# Mutating an antibody against a bleomycin resistance protein

The target, a bleomycin resistance protein from the Bacteroidota/Chlorobiota group: MVKAKLTGSAAILLVSDIDISAEYYRSKLGFESVRFYGDPHDFCILGRDGYYLMLTKATAEETIIPNWKLKEKTSNVYFWVDDAEKIYNEYLERGVEIDYTLYITHYNVKEFGVSDPDGYDISFGELLK

The starting antibody Fv: VH: QVQLVESGGGVVQPGGSLRLSCAASGFTFSESGMHWVRQVPGKGLEWVAIITKNSSVKYYADSVQGRFTISRDNSKKTLFLRMNSLRAEDTAVYYCAKFETSLQALAYWGQGTLVTVSS VL: DIQMTQSPSTLSASVGDRVTITCRASQGINILLAWYQQKPGKAPKLLIYKTSNLQSGVPSRFSGSGSGTEFTLTITSLQPEDFATYYCQQNYFGSTFGQGTKVEIK

The predicted pose of the binder on its target:
């Protein structure tokens, strides 16, 4: 008897401009696996280290509201990483603008955050132990 | 042009409480991280607290952890510092400052408000 | 906390001198180091961000260099208006100021 397993997960973000957002994640955050769909582009799958994000284009009628505008202590995407300080320094070398600097939370996570072109918070955390 | 105006300073007894405000204008307040920095008259600068644009991260200097609370009201373009259990060593000029993410530095400062903790 | 140590604490100099102020971090801070100038009774003014970038309106006689744990601020031809106190600040892990360097007229 073979049990099915989850094999991954991906957030789907509503974005104002597929090409601008894809370039940000590719060049700034190192999501070098990029696949566009549609002509003109209206969907994109981005990959790094076996983890993925998906982008879908907002219509003129759709309003993009990042979670942090709705509720405190929220983020739109959270990546667990093996070494938060190494990723932090990688992003500094790439010229990423840091939204909040490296710190250690009271629940023992070393983390920092960046903001994407549509204002989505993207957080990177390392569980310390 | 960016303006930051602190208020709420004054004289308070040890153990007392005080709430500082910083009125901001000339920029999109809701999209900026904000800092409090203090300076004992005749002494150096001491960082006090940071709050992100979304208030998801609040970080404090060890010297004030558990006694001070940074907060913001984005609709009123106002930064706050609530100071409880005040001590003589908290006597200082308190500045609010705008963190500029593209610079990773405090590019704009208010003129400060004096807090005096004396018995 | 990352501690920031400036040297010297006080520096006496004449107009036209080249002055150098150093700032040491207790651990690596990459390039996330800023320099501020403060005159008595005034708020600090940002001079240099990310180690070596001049803030808008800052004269070119100011320069910064360094990386990791060792940083310098250099004024290549000291002017009368440069007599002030200078602070370094790290924004790599939390935020910390150096204790300051007062530049005085000789």
């Amino acid at each position: 008897m073979v049990k099915a397993k989850l094999t991954g997960s991906a957030a789907i973000l509503l974005v104002s401009d597929i090409d601008i957002s894809a370039e940000y994640y590719r060049s700034k955050l190192g999501f070098e696996s990029v696949r566009f769909y549609g002509d003109p582009h209206d969907f994109c799958i981005l990959g790094r280290d076996g983890y993925y994000l998906m982008l879908t284009k907002a219509t003129a009628e759709e309003t993009i509201i990042p979670n942090w505008k709705l509720k405190e202590k929220t983020s739109n995407v959270y990546f667990w990483v093996d070494d938060a300080e190494k990723i932090y320094n990688e992003y500094l070398e790439r010229g990423v603008e840091i939204d909040y600097t490296l710190y250690i939370t009271h629940y023992n996570v070393k983390e920092f955050g960046v903001s994407d072109p549509d204002g989505y918070d993207i957080s990177f955390g390392e569980l310390l132990k | 042009q960016v303006q930051l105006v602190e208020s709420g300073g004054g004289v308070v007894q040890p153990g007392g409480s005080l709430r500082l405000s910083c009125a901001a204008s000339g920029f999109t307040f809701s999209e900026s991280g904000m800092h409090w920095v203090r300076q004992v008259p005749g002494k150096g600068l001491e960082w006090v607290a940071i709050i992100t644009k979304n208030s998801s991260v609040k970080y404090y200097a060890d010297s004030v952890q558990g006694r001070f609370t940074i907060s913001r009201d984005n609709s009123k373009k106002t930064l706050f510092l609530r100071m409880n259990s005040l001590r003589a060593e908290d006597t200082a000029v308190y500045y609010c400052a705008k963190f500029e993410t593209s610079l990773q530095a405090l590019a704009y400062w208010g003129q400060g408000t004096l807090v005096t903790v004396s018995s | 906390d990352i501690q920031m140590t400036q040297s010297p604490s006080t520096l006496s100099a004449s107009v036209g001198d080249r002055v150098t102020i150093t700032c040491r971090a207790s651990q690596g801070i990459n390039i996330l180091l800023a320099w501020y100038q403060q005159k008595p009774g005034k708020a600090p003014k940002l001079l240099i961000y990310k180690t070596s970038n001049l803030q808008s309106g800052v004269p070119s006689r100011f320069s910064g260099s360094g990386s990791g744990t060792e940083f310098t601020l250099t004024i290549t031809s000291l002017q009368p208006e440069d007599f002030a106190t200078y602070y370094c600040q790290q924004n790599y892990f939390g935020s910390t100021f150096g204790q300051g360097t007062k530049v005085e007229i000789k």

Antibody residues are marked HC (heavy chain) or LC (light chain) and numbered sequentially along each chain; unmarked residues are the target's. The site spans a helix bearing E85, Y88, N89 and L92, a loop and strand from E97 to I104, and a patch around W68 and D121. All structures and binding effects here are a model's estimates, and none is a measurement.

## 1. What do LC N30E, LC Y92K and LC F93K do?

Prediction: The mutant ranks far lower than the start. Originally, LC N30 and LC Y92 hydrogen-bond to the helix, and LC F93 packs against L102, Y103 and I104. The mutant has no reliable pose; three new charges may suit this partly hydrophobic surface poorly.

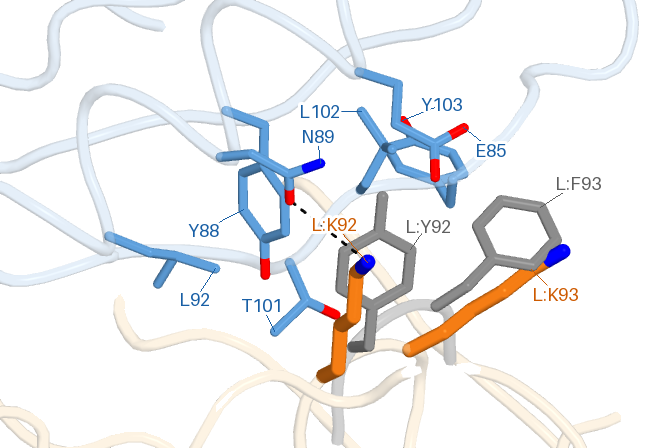
LC Y92K and LC F93K near Y88, N89 and Y103, with old side chains gray, new ones orange and target residues blue. The close-ups each come from a single predicted structure, whose polar contacts are dashed; the text counts only contacts that most of the models share.

## 2. How do HC S102R and LC Y92M fare?

Prediction: The pair is predicted to bind worse. In CDR-L3, methionine still lies against E85 and Y88 but cannot make tyrosine's hydrogen bonds to E85 and N89, a plausible cost. HC S102 only grazed E97, and arginine finds no lasting partner.

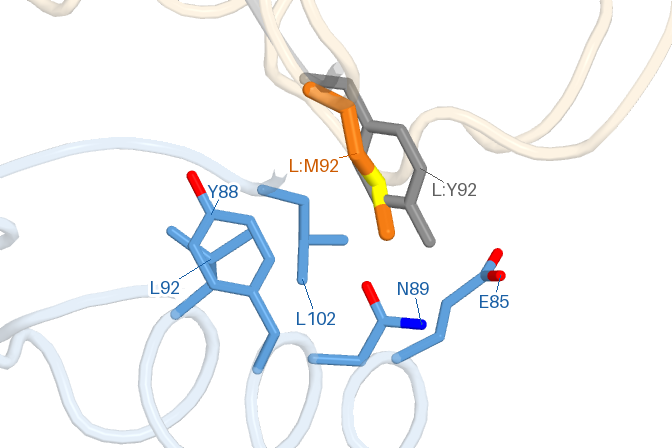
LC Y92M beside E85, Y88 and N89.

## 3. What about HC V57I, HC T101N and LC F93I?

Prediction: Predicted binding is essentially unchanged, so the start remains the running best. HC I57 keeps valine's contacts with Y100 and Y103. HC N101 gains a hydrogen bond to the I98 backbone, while LC I93 retains L102 but loses Y103 and I104. Gain and loss may cancel.

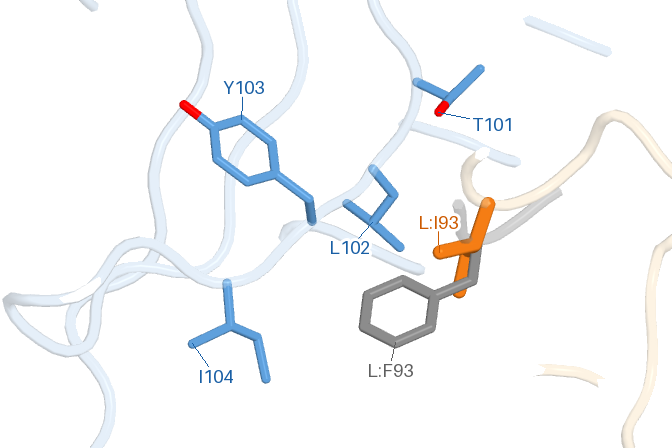
LC F93I beside L102, Y103 and I104.

## 4. What does LC Y92H do alone?

Prediction: The predicted effect is negative. Tyrosine lay along E85, Y88, N89 and L92, whereas histidine yields no dependable pose. Its smaller ring may be unable to combine that packing with the hydrogen bonds.

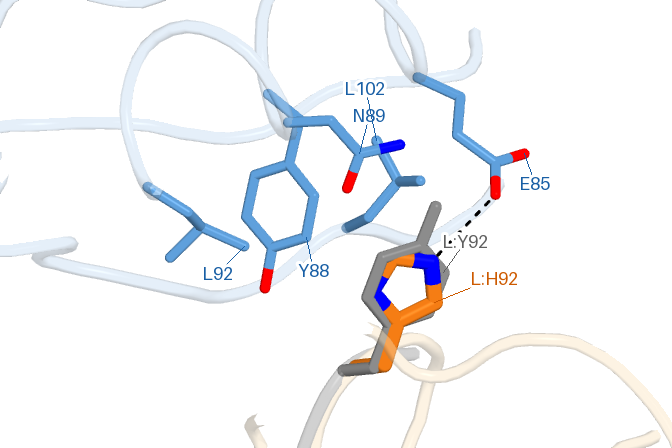
LC Y92H near E85, Y88, N89 and L92.

## 5. And LC Y92I with LC F93D?

Prediction: By the model, this mutant is far less likely to bind, and its placement is uncertain. Both aromatic rings go: isoleucine's side chain cannot hydrogen-bond to the helix, and aspartate is probably a poor partner for L102 and I104.

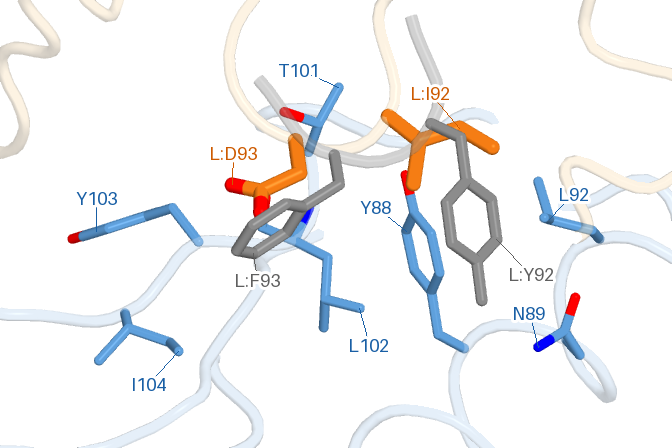
LC Y92I and LC F93D overlaid on the earlier design's pose, near Y88, L102 and I104.

## 6. What follows from HC K53N and LC G94W?

Prediction: Predicted binding is greatly reduced, with no trustworthy pose. Asparagine cannot form lysine's salt bridges from CDR-H2 to D99 and D121. Tryptophan may crowd the spot where LC G94 makes backbone hydrogen bonds with T101 and L102. Either could be responsible.

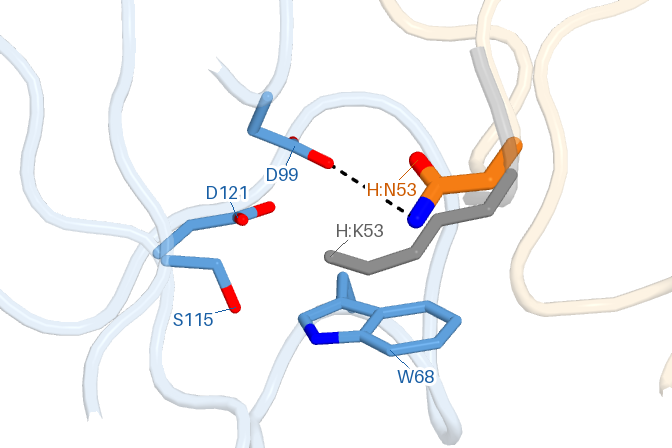
HC K53N near W68, D99, S115 and D121.

## 7. How do LC Y92F and LC F93W compare?

Prediction: They rank far lower, and the model cannot place the antibody with confidence. Phenylalanine lacks tyrosine's hydrogen-bonding hydroxyl, and tryptophan adds bulk beside L102, Y103 and I104. Aromatic character alone seems insufficient for this pair of positions.

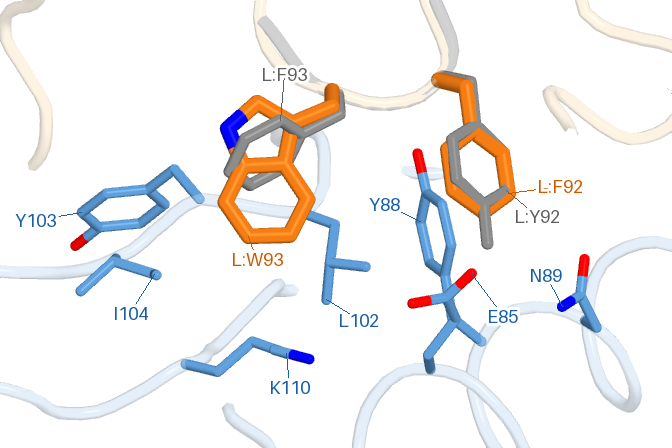
LC Y92F and LC F93W near E85, N89, Y103 and I104.

## 8. What do HC Y59F and HC F99W do?

Prediction: The mutant is predicted to bind better and becomes the running best. HC F59 extends tyrosine's packing on Y103 to Y100, I104 and T105. In CDR-H3, tryptophan reaches T101 where phenylalanine had no stable contact, and HC W47 now meets Y103. Broader packing probably helps, though the credit cannot be divided.

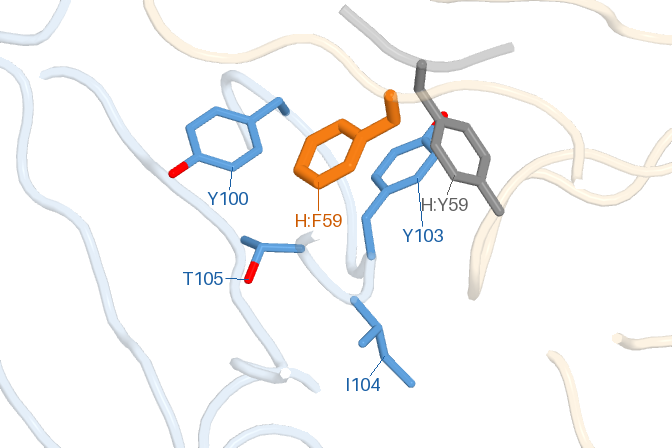
HC Y59F beside Y100, Y103, I104 and T105.

## 9. What about HC K53R?

Prediction: Predicted binding stays about level, and lysine is retained. Arginine keeps the contacts with W68, S115 and D121, trading the D99 salt bridge for a hydrogen bond to the G119 backbone. Either long, positive side chain appears to fit.

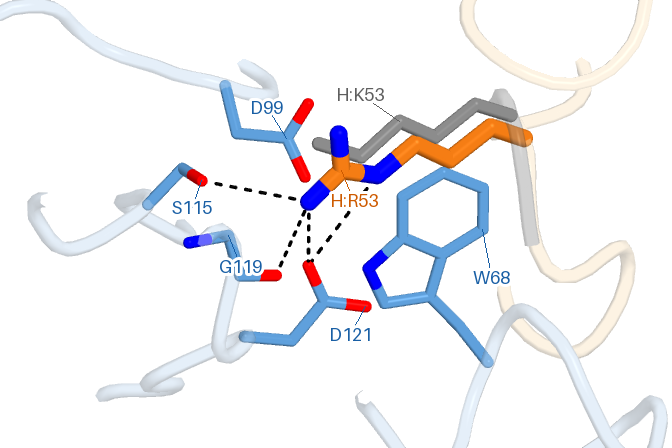
HC K53R among W68, D99, S115, G119 and D121.

## 10. What does HC T52A change?

Prediction: Predicted binding is improved, and this mutation is carried forward. Alanine rests against Y100 as threonine did. Neighbouring HC K53 now packs on D99 but loses its salt bridges to D99 and D121. These contacts do not explain the gain; a smaller residue might let CDR-H2 settle more comfortably.

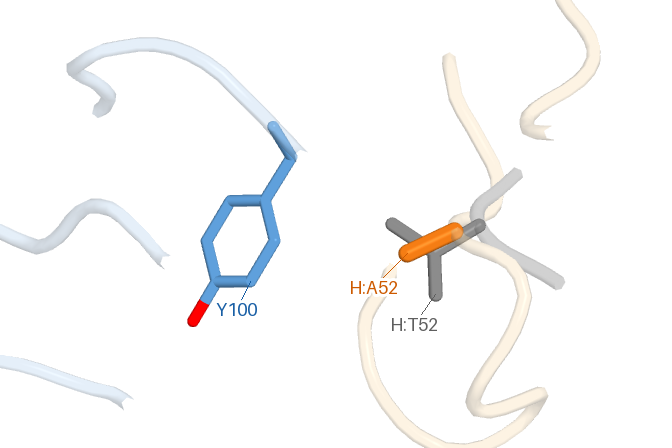
HC T52A beside Y100.

## 11. How do HC I50M, LC Y92K and LC F93L fare?

Prediction: They rank lower than the running best. HC M50 still touches Y103, and LC L93 keeps phenylalanine's partners. LC K92 forms a salt bridge with E85 and hydrogen-bonds to N89, but no longer packs on N89 or L92, which may be the cost.

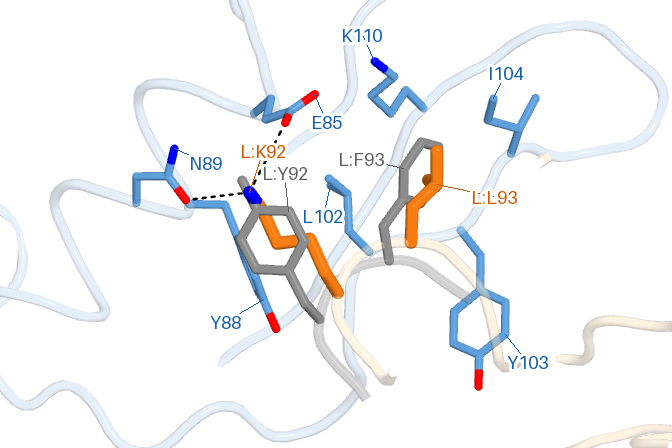
LC Y92K and LC F93L beside E85, Y88, L102 and Y103.

## 12. And HC S55D, HC S56G and HC F59V?

Prediction: The predicted effect is strongly negative. Aspartate puts a negative charge next to E72, glycine loses serine's contacts with E72 and K73, and valine keeps only Y103 of phenylalanine's partners. Repulsion and lost packing probably both matter, even though HC K53 regains its salt bridges.

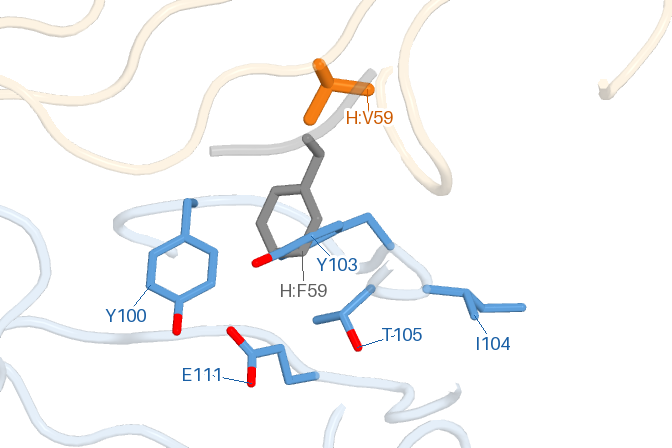
HC F59V near Y100, Y103, I104 and T105.

## 13. What do HC N54R, HC F59Y and LC T51I do?

Prediction: This mutant ranks higher and takes over as the running best. Arginine stays against W68, replaces asparagine's hydrogen bond to D121 with a salt bridge, and trades the T74 backbone for S123. The restored HC Y59 packs less widely but hydrogen-bonds to T101, and HC S55 gains a hydrogen bond to E72. LC position 51 has no stable target contact before or after, so the HC mutations are the likelier cause.

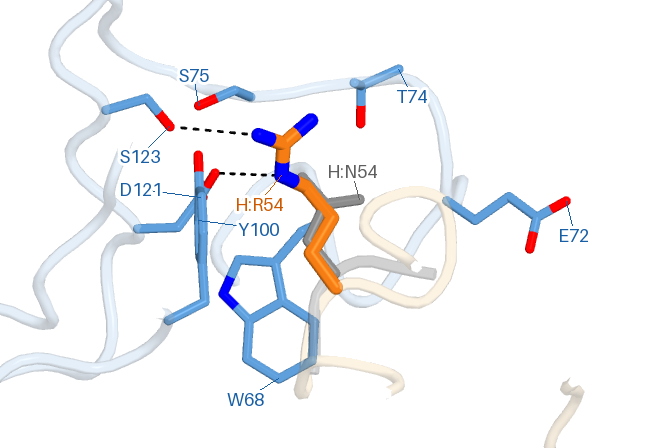
HC N54R near W68, D121 and S123.

## 14. What about HC R54H with HC Y59K?

Prediction: The pair is predicted to bind worse. Histidine keeps W68 and hydrogen-bonds to D121, but the salt bridge and the S123 contact disappear. Lysine touches Y103 without tyrosine's hydrogen bonds to T101. Nearby bonds to E72 and G119 also go, suggesting a looser CDR-H2.

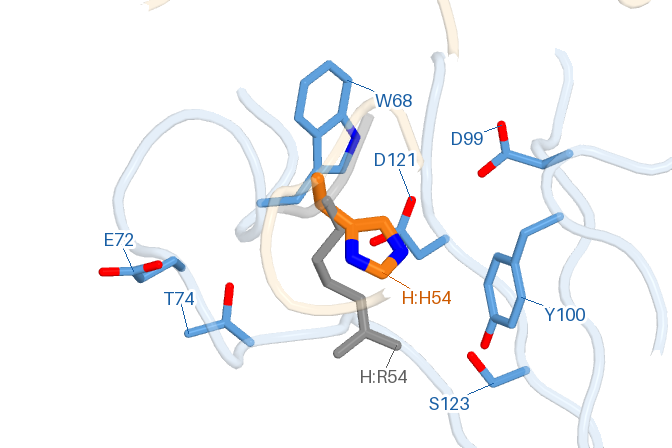
HC R54H near W68, D121 and S123.

## 15. What does LC Y92R do alone?

Prediction: Predicted binding is sharply reduced. Arginine forms a salt bridge with E85, hydrogen-bonds to N89 and lies against Y88, but gives up tyrosine's packing on E85, N89 and L92. Charge pairing apparently cannot replace the ring's fit along the helix.

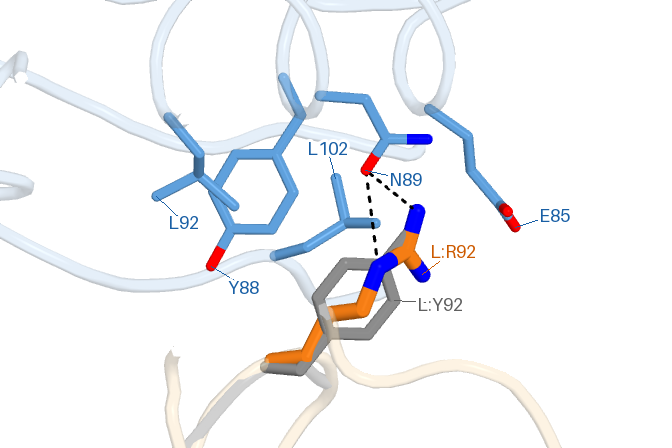
LC Y92R beside E85, Y88, N89 and L92.

## 16. How do HC R54D and HC Q104M fare?

Prediction: The mutant is less likely to bind, by the model. Aspartate still touches W68 but faces D121 with a like charge, where arginine formed a salt bridge. In CDR-H3, methionine reaches L92 but loses glutamine's E97 contact and hydrogen bond to the I98 backbone. Either change could contribute.

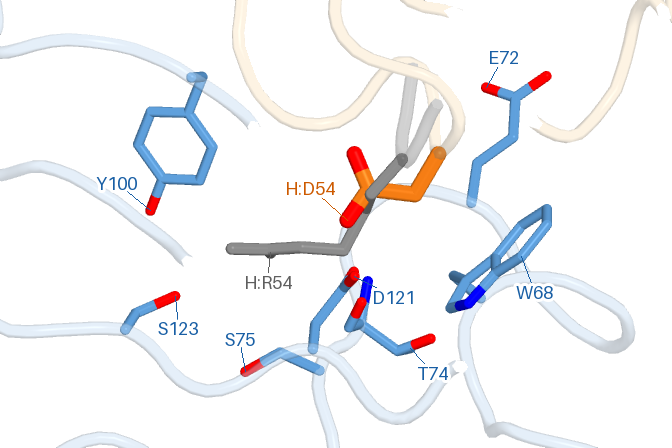
HC R54D near W68, D121 and S123.

## What does this target want from a binder?

The overall best is mutant 13, which carries HC T52A, HC N54R, HC F99W and LC T51I. It ranks far higher than the start, with a confidently modelled interface.

Its sequence: VH: QVQLVESGGGVVQPGGSLRLSCAASGFTFSESGMHWVRQVPGKGLEWVAIIAKRSSVKYYADSVQGRFTISRDNSKKTLFLRMNSLRAEDTAVYYCAKWETSLQALAYWGQGTLVTVSS VL: DIQMTQSPSTLSASVGDRVTITCRASQGINILLAWYQQKPGKAPKLLIYKISNLQSGVPSRFSGSGSGTEFTLTITSLQPEDFATYYCQQNYFGSTFGQGTKVEIK

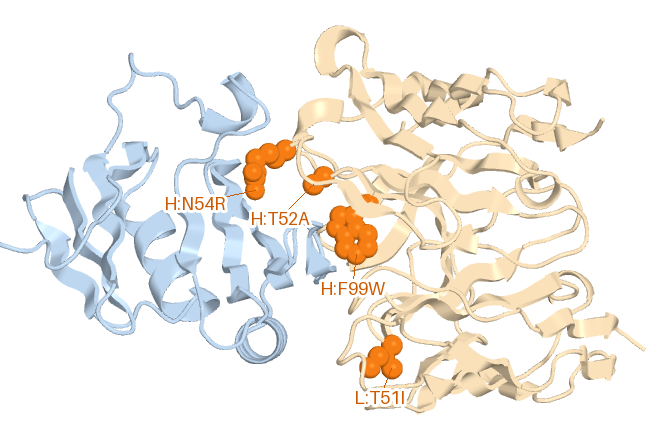
The final complex, with the target pale blue, the antibody pale orange and side chains that differ from the start as orange spheres.

Against the helix, the predictions favor LC Y92, which combines ring packing with hydrogen bonds to E85 and N89; every mutant replacing it ranks lower. Beside it, they favor a hydrophobic side chain at LC 93, against L102, and glycine at LC 94.

Around W68 and D121, they favor long, positive side chains: lysine or arginine at HC 53 and, with less direct evidence, arginine at HC 54. Along Y100 to Y103, they favor alanine over threonine at HC 52, an aromatic ring at HC 59 and probably tryptophan at HC 99. HC Q104 supplies a hydrogen bond to the I98 backbone.

They argue against acidic residues facing E72 or D121, charges at LC 93, and trading LC Y92 for a salt bridge, though only the last was tested alone.